# Editing a nanobody against a halobacterial tail assembly chaperone

The target is a tail assembly chaperone from Halobacteria, or possibly one domain of it.

Target sequence: MSDDTDMTDDVDEQQTATWADVKEQENKKRQATKSFVLEYPNGLEAVFEYEMVENLGEIARRHTSERPTRTGQEPQRDMTEDDEWAFAADLFREAIVGAPDGFKPTEKEIREGLTKPVVDEMIEAISNFSTMDEETFIKFR

Starting nanobody, numbered sequentially along the chain: EVQLVESGGGLVQAGGSLRLSCVASGINISLRPMAWYRQPPGNERDWVATILYAIPFYADSVKGRFTVSRDNAKNTLYLQMNSLEPEDTATYYCWDRERDIWGQGTLVTVSS

The two are predicted to dock like this:
Amino acid sequence: MSDDTDMTDDVDEQQTATWADVKEQENKKRQATKSFVLEYPNGLEAVFEYEMVENLGEIARRHTSERPTRTGQEPQRDMTEDDEWAFAADLFREAIVGAPDGFKPTEKEIREGLTKPVVDEMIEAISNFSTMDEETFIKFR
Amino acid sequence: EVQLVESGGGLVQAGGSLRLSCVASGINISLRPMAWYRQPPGNERDWVATILYAIPFYADSVKGRFTVSRDNAKNTLYLQMNSLEPEDTATYYCWDRERDIWGQGTLVTVSS
Repeated sequence: MSDDTDMTDDVDEQQTATWADVKEQENKKRQATKSFVLEYPNGLEAVFEYEMVENLGEIARRHTSERPTRTGQEPQRDMTEDDEWAFAADLFREAIVGAPDGFKPTEKEIREGLTKPVVDEMIEAISNFSTMDEETFIKFR
Repeated sequence: EVQLVESGGGLVQAGGSLRLSCVASGINISLRPMAWYRQPPGNERDWVATILYAIPFYADSVKGRFTVSRDNAKNTLYLQMNSLEPEDTATYYCWDRERDIWGQGTLVTVSS
């Protein structure tokens, strides 16, 4: 019926991915980094560089607990504020690949070294980078 | 002052979909732990979903069918409900965990 040799020459530029192409694109996501930058009033700048975290949900679940519920209700999972500090430490250990000299991703160092609002912003940034990609769309046919 | 206002409820046939919205005013919900609850007629409120940062958590009964999300630019929390069942019939509430503030609710009725 149709001669597929004529179509292939023009179609090469329309970029239908091979499995190798998919693996390359997915690996670029794994290796991509972003920076979170703190600028202080005295002109100091702190830079934290981070990667995506593929097991974000697993890390978060380790630090959640089920709240007691009344009979017949589904158990709720949530983090307390103390759980959030422990979560931050594990998340930063997995995600951070660059930081100010002396930074250690332990709960003690994070609690003592960063204010909670800053920690919350860093968690949000890493979480968004790990769960969203505005330039890649999932489309169902 | 501070308000959470749900909308998007209605009557839908089983298997259908609805998207609920919770618009916050007087507070910024960015980074805030937010949740959806539902109250079936004559029953207590049940937890549906929580969003912490960009991380969602779901009750087992809705997992895979419901998606919670947040649009920080619009200060709005969403609940996308797919594959609805008659058992999903309830008044749905959004909740600001830290301030313990509830919306007034939006009714979802799923007919067989």

Nothing here is measured in a laboratory: all structures are predicted, and each outcome rests on a computed score.

## Round 1: T50K + A54R

Both edits lie in the binder's CDR2 loop. T50 grazes target Q76, R77 and D78, while A54 rests on target S127 and makes a backbone hydrogen bond to E124. Predicted binding is greatly reduced, so the starting design remains the baseline. The variant cannot be placed reliably on the target. Long cationic side chains may crowd these sites, but neither edit can be blamed alone.

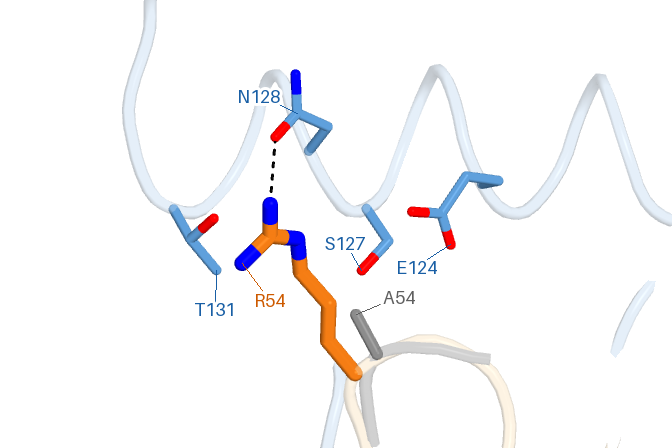
A54R beside target E124, S127, N128 and T131, with the old side chain gray, the new one orange and target residues blue. In every panel, a dashed line is a polar contact in that particular model; some don't hold up in repeat predictions, and the text doesn't count them.

## Round 2: L52Q

L52, in CDR2, lies against target M79. The variant is far superior by the score and becomes the baseline. Q52 keeps that contact and adds hydrogen bonds to target E84 and the M79 backbone. Binder Y53 also settles against both residues, while binder R45 loses a backbone hydrogen bond to target Q73. Glutamine probably suits the site because its amide satisfies polar groups that leucine can only cover.

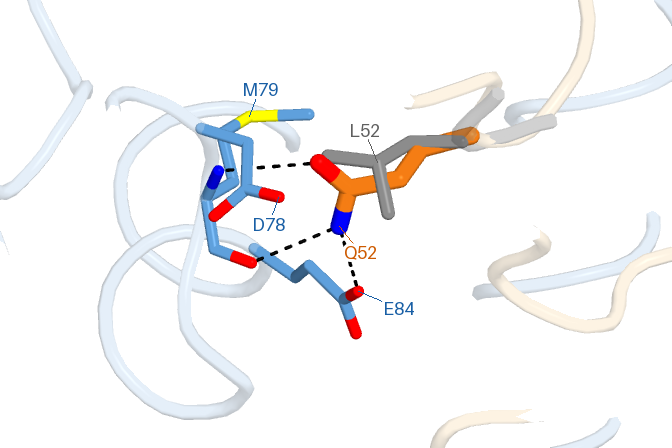
L52Q with target D78, M79 and E84.

## Round 3: L31R + F57K

L31, in CDR1, touches target D120, E121 and E124; F57, in CDR2, nestles among target A60, T64, D78 and M79. The pair is predicted to be highly damaging and is dropped. No dependable complex emerges. Lysine may be a poor substitute for a ring in partly nonpolar surroundings, although its effect cannot be separated from that of the arginine.

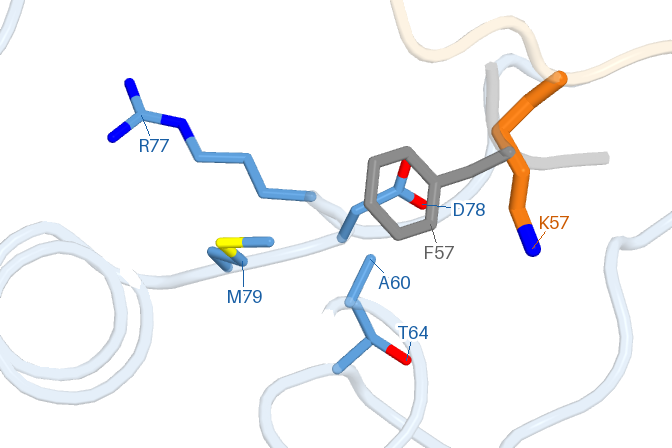
F57K among target A60, T64, R77, D78 and M79.

## Round 4: T50H + F57Y

In the baseline, binder T50 touches and hydrogen-bonds to target D78, which F57 also contacts along with A60, T64 and M79. The variant is far inferior by the score and is set aside. Its position on the target is uncertain. Both edits add bulk around the same aspartate, so crowding is plausible, but this round does not show that tyrosine alone is harmful.

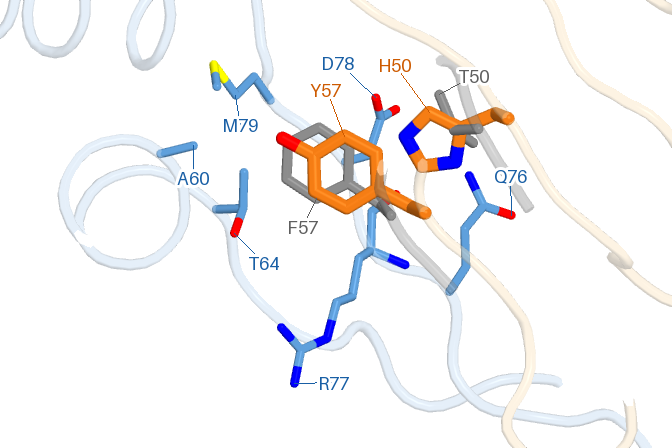
T50H + F57Y near target A60, T64 and Q76 through M79.

## Round 5: F57E

Binder F57 alone changes, exchanging the ring that meets target A60, T64, D78 and M79 for a carboxylate. Predicted binding is sharply reduced, and the baseline stands. E57 forms a salt bridge with target R61, but the ring's contacts disappear and binder T50 lets go of target D78. The new ion pair apparently cannot repay the lost packing.

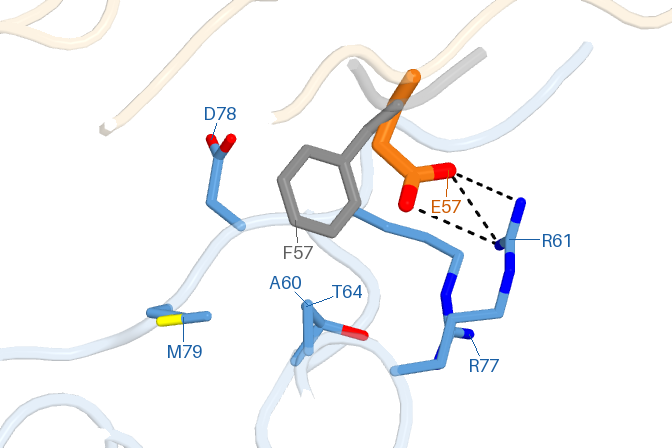
F57E with target A60, R61, T64, D78 and M79.

## Round 6: Y53Q + I55Q

In CDR2, Y53 lies against target M79, E84, D120 and I123, hydrogen-bonding to both acids, while I55 meets target L56, A60 and F87. These edits are predicted to be severely damaging and are not kept. No trustworthy arrangement of the two chains results. Glutamines probably cover this largely hydrophobic surface poorly, though the share of each edit is unknown.

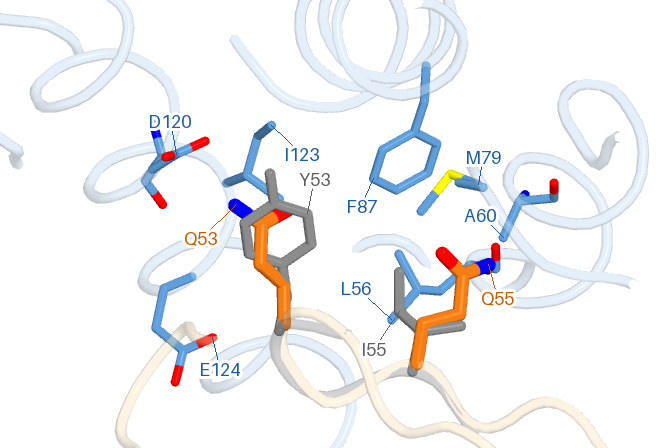
Y53Q + I55Q laid onto the baseline pose, near target L56, A60, M79, F87, D120 and I123.

## Round 7: Y53N + A59E

Binder Y53 spans target M79, E84, D120 and I123, and A59, further along CDR2, touches target E74. By the score the variant is far inferior, leaving the baseline in place. Its contacts cannot be assigned with confidence. Asparagine may be too short to stand in for tyrosine, and the new glutamate may repel target E74.

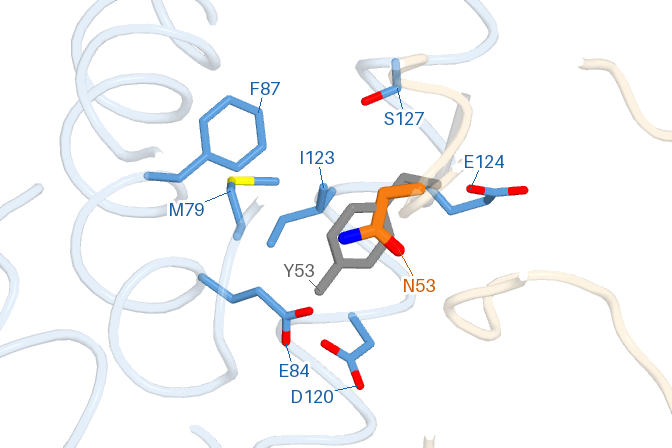
Y53N superimposed on the baseline pose, with target M79, E84, F87, D120 and I123.

## Round 8: Y53N + I55M

Binder Y53 hydrogen-bonds to target E84 and D120, and I55 sits against target L56, A60 and F87. Predicted binding is greatly reduced, and both edits are discarded. The nanobody docks differently, with N53 hydrogen-bonded to target E84 and M55 against target M79, E84 and F87. These positions no longer reach target L56, A60, D120 or I123, suggesting that the original side chains help set the orientation.

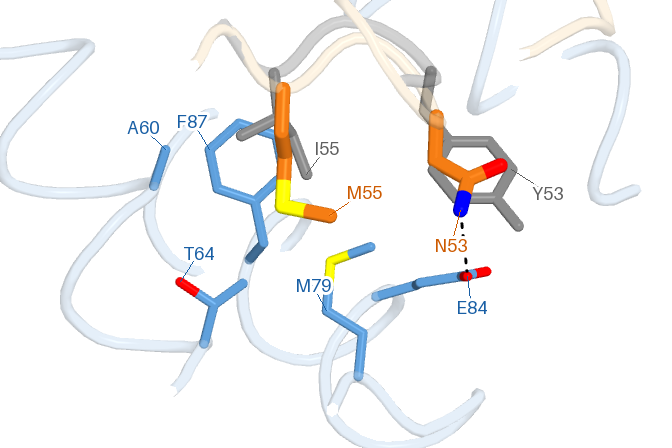
Y53N + I55M near target A60, T64, M79, E84 and F87, with the old binder laid onto the new pose.

## Round 9: T50H + F57D

Binder T50 hydrogen-bonds to target D78, beside the patch of target A60, T64 and M79 that F57 covers. The combination is predicted to be very damaging, so the baseline holds. H50 still touches target D78 but hydrogen-bonds to the R77 backbone, and D57 pairs with target R61. As in round 5, a salt bridge seems a poor trade for the ring, although histidine may contribute to the loss.

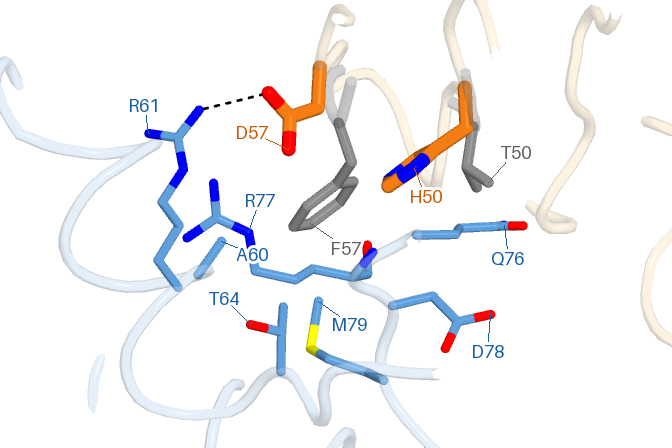
T50H + F57D with target A60, R61, T64, R77 and D78.

## Round 10: Q52F

Binder Q52 rests on target M79 and hydrogen-bonds to its backbone and to E84. Phenylalanine is far inferior by the score, and glutamine stays. F52 contacts target D78, M79 and E84 but makes neither hydrogen bond, and binder Y53 loses touch with M79. Together with round 2, this suggests that the site rewards polar partners over nonpolar bulk.

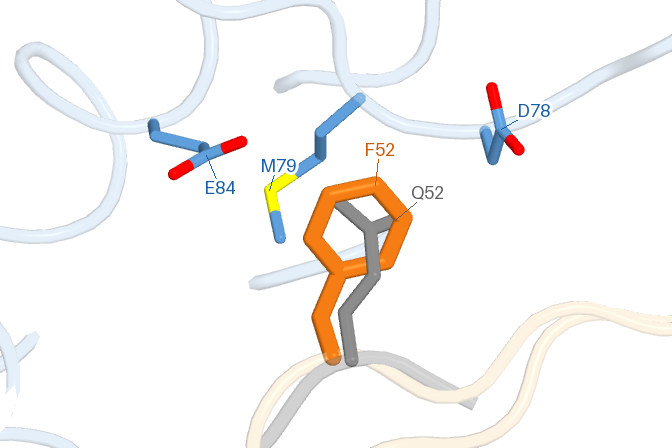
Q52F beside target D78, M79 and E84.

## Round 11: Q52D + R97D

Binder Q52 and R97, the latter in CDR3, both hydrogen-bond to the target M79 backbone and engage E84; R97 also lies near the like-charged target R67. Predicted binding is essentially unchanged, and the baseline is retained. D52 still touches target M79 but sits near the negative E84, while D97 forms a salt bridge with target R67. That attraction and new binder contacts from Y37, D46 and W95 may offset the lost bonds, so neither edit is necessarily neutral alone.

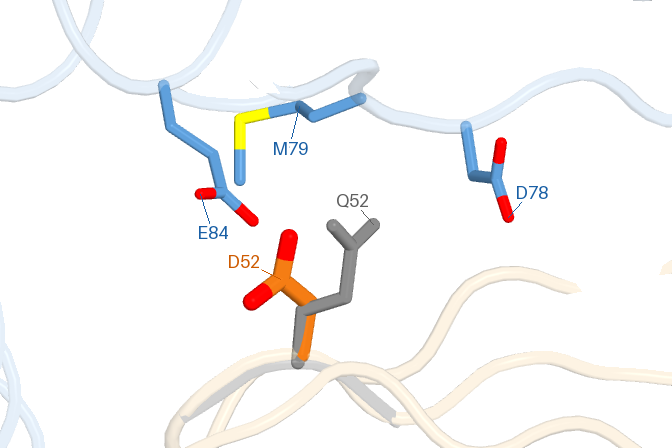
Q52D with target D78, M79 and E84.

## Round 12: A59L + R97S

Binder A59 touches target E74, and R97 bonds to target E84 and the M79 backbone. The edits are predicted to be tolerated, but bring no clear gain and are not carried forward. L59 still meets target E74, whereas S97 has no lasting partner. Framework contacts shift, with binder D46 engaging target T69 and R70. The arginine appears dispensable, perhaps because repulsion from target R67 partly cancels its bonds.

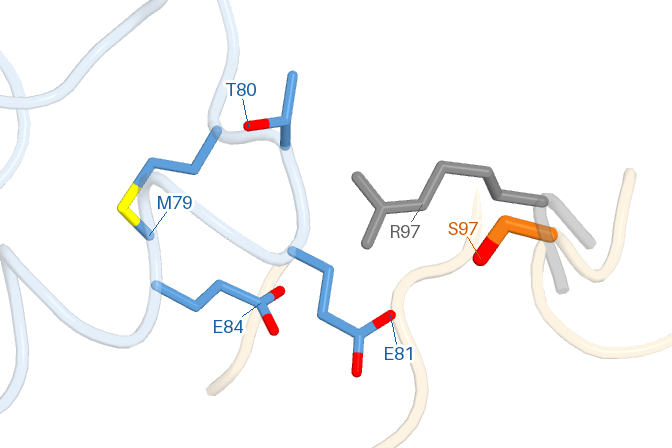
R97S near target M79, T80, E81 and E84.

## Round 13: I55W + F57M

Binder I55 contacts target L56, A60 and F87, next to F57 on target A60, T64, D78 and M79. Predicted binding is strongly reduced, and the baseline stays. No convincing docking is found. Both replacements are hydrophobic, so shape probably matters too: tryptophan may be too large, or methionine may lack the flat face needed.

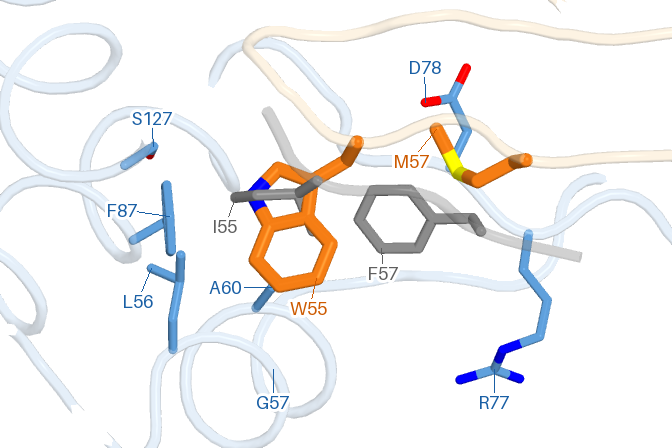
I55W + F57M among target L56, G57, A60, D78 and F87.

## Round 14: P33M

P33, in CDR1, only brushes target E84. The edit leaves predicted binding about the same and is not adopted. M33 makes glancing contact with target R67, Q76 and D78, and binder S61 gains a hydrogen bond to target E74. Neither proline nor methionine engages the target firmly, which probably explains the indifference.

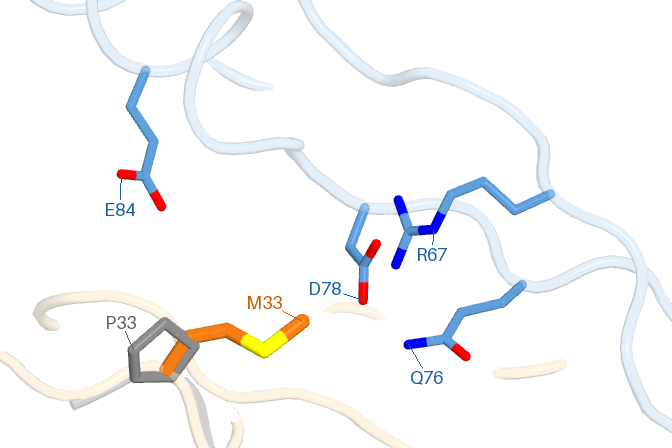
P33M with target R67, Q76, D78 and E84.

## Round 15: S30R + A54K

S30, in CDR1, skims target E124, and A54, in CDR2, rests on target S127. The pair is predicted to be advantageous and becomes the baseline. R30 forms a salt bridge with target E121, while K54 keeps the S127 contact and also touches and hydrogen-bonds to target N128. Long basic side chains plausibly suit this acidic helix, though either edit could supply the gain. Positive charge at binder position 54 is thus unlikely to explain round 1 by itself.

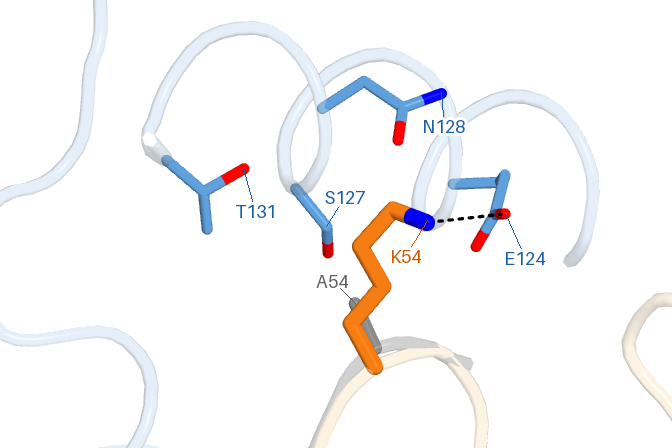
A54K beside target E124, S127, N128 and T131.

## Round 16: Q52R + R97K

Binder Q52 and R97 both bond to target E84 and the M79 backbone, and R97 now also touches target E81. The variant is inferior by the score and is not kept. R52 retains the M79 contacts and forms salt bridges with target D78 and E84; K97 pairs with D78 but lies near target R67. Binder T50 loses its hold on D78, and Y53 its contact with M79. The new ion pairs may come at the expense of these neighbors.

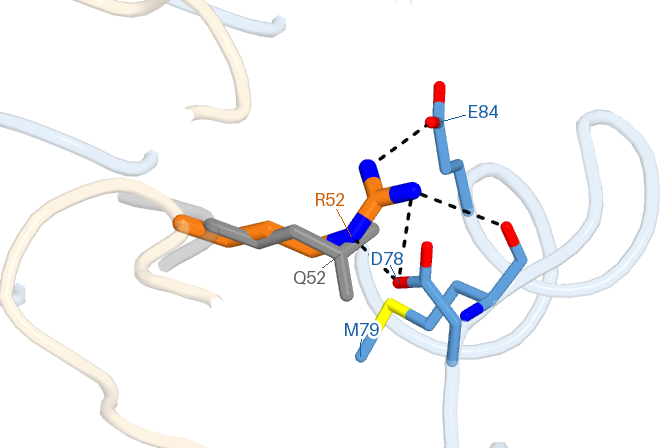
Q52R with target D78, M79 and E84.

## Round 17: Y53N

Binder Y53 lies against target M79, F87, D120 and I123 and hydrogen-bonds to D120. With this single edit, predicted binding is greatly reduced, and the baseline is kept. The variant has no reliable placement. Y53N is therefore enough to cause a large predicted loss, probably because asparagine cannot both cover the nonpolar patch and reach target D120.

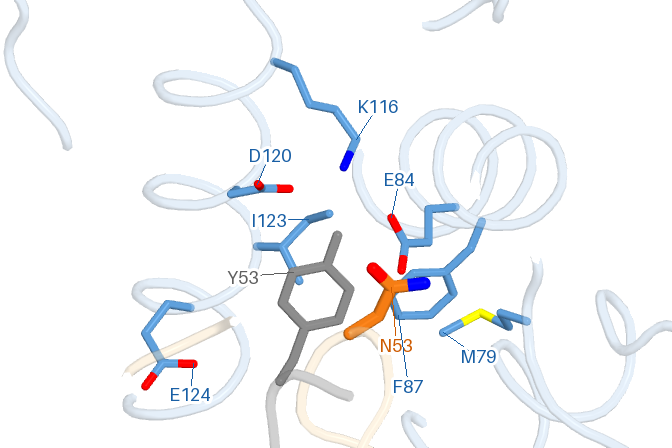
Y53N laid onto the baseline pose, near target M79, E84, F87, D120 and I123.

## The resulting design and what the target favors

The best design is that of round 15. It carries S30R + L52Q + A54K and is far superior to the start by the score.

Final sequence: EVQLVESGGGLVQAGGSLRLSCVASGINIRLRPMAWYRQPPGNERDWVATIQYKIPFYADSVKGRFTVSRDNAKNTLYLQMNSLEPEDTATYYCWDRERDIWGQGTLVTVSS

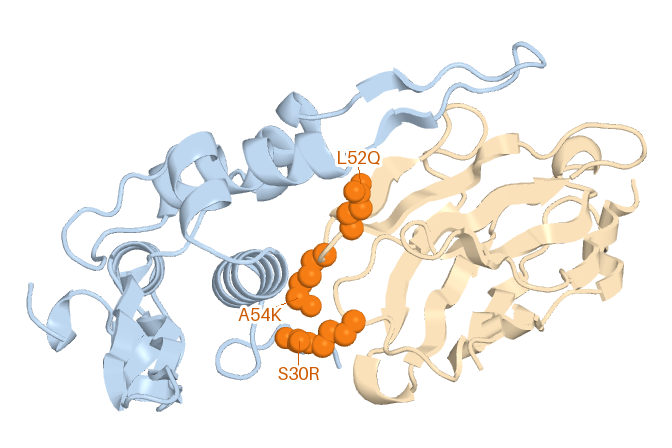
The whole final complex, with the target pale blue, the binder pale orange and side chains that differ from the start as orange spheres.

The predictions favor an interface centered on CDR2, with a closely fitted nonpolar core. Binder Y53 covers target M79, F87 and I123 while hydrogen-bonding to D120; I55 meets target L56, A60 and F87; and F57 lies on target T64, D78 and M79. Single edits support keeping the aromatic residues at 53 and 57. The case for isoleucine at 55, and for a small hydrogen-bonding threonine at 50, rests on contacts and paired edits.

Around this core, the predictions favor polar side chains. Glutamine at binder position 52, bonding to target E84 and the M79 backbone, gives the clearest gain. Arginine at 30 and lysine at 54 help as a pair, reaching target E121 and N128. Binder positions 33, 59 and 97 accept some substitutions with little predicted effect.

The changes to avoid are replacing the core rings with charged or small polar groups, placing a nonpolar residue at 52 and, less certainly, enlarging 50 or 55. A new salt bridge does not improve predicted binding here when it displaces existing packing and hydrogen bonds.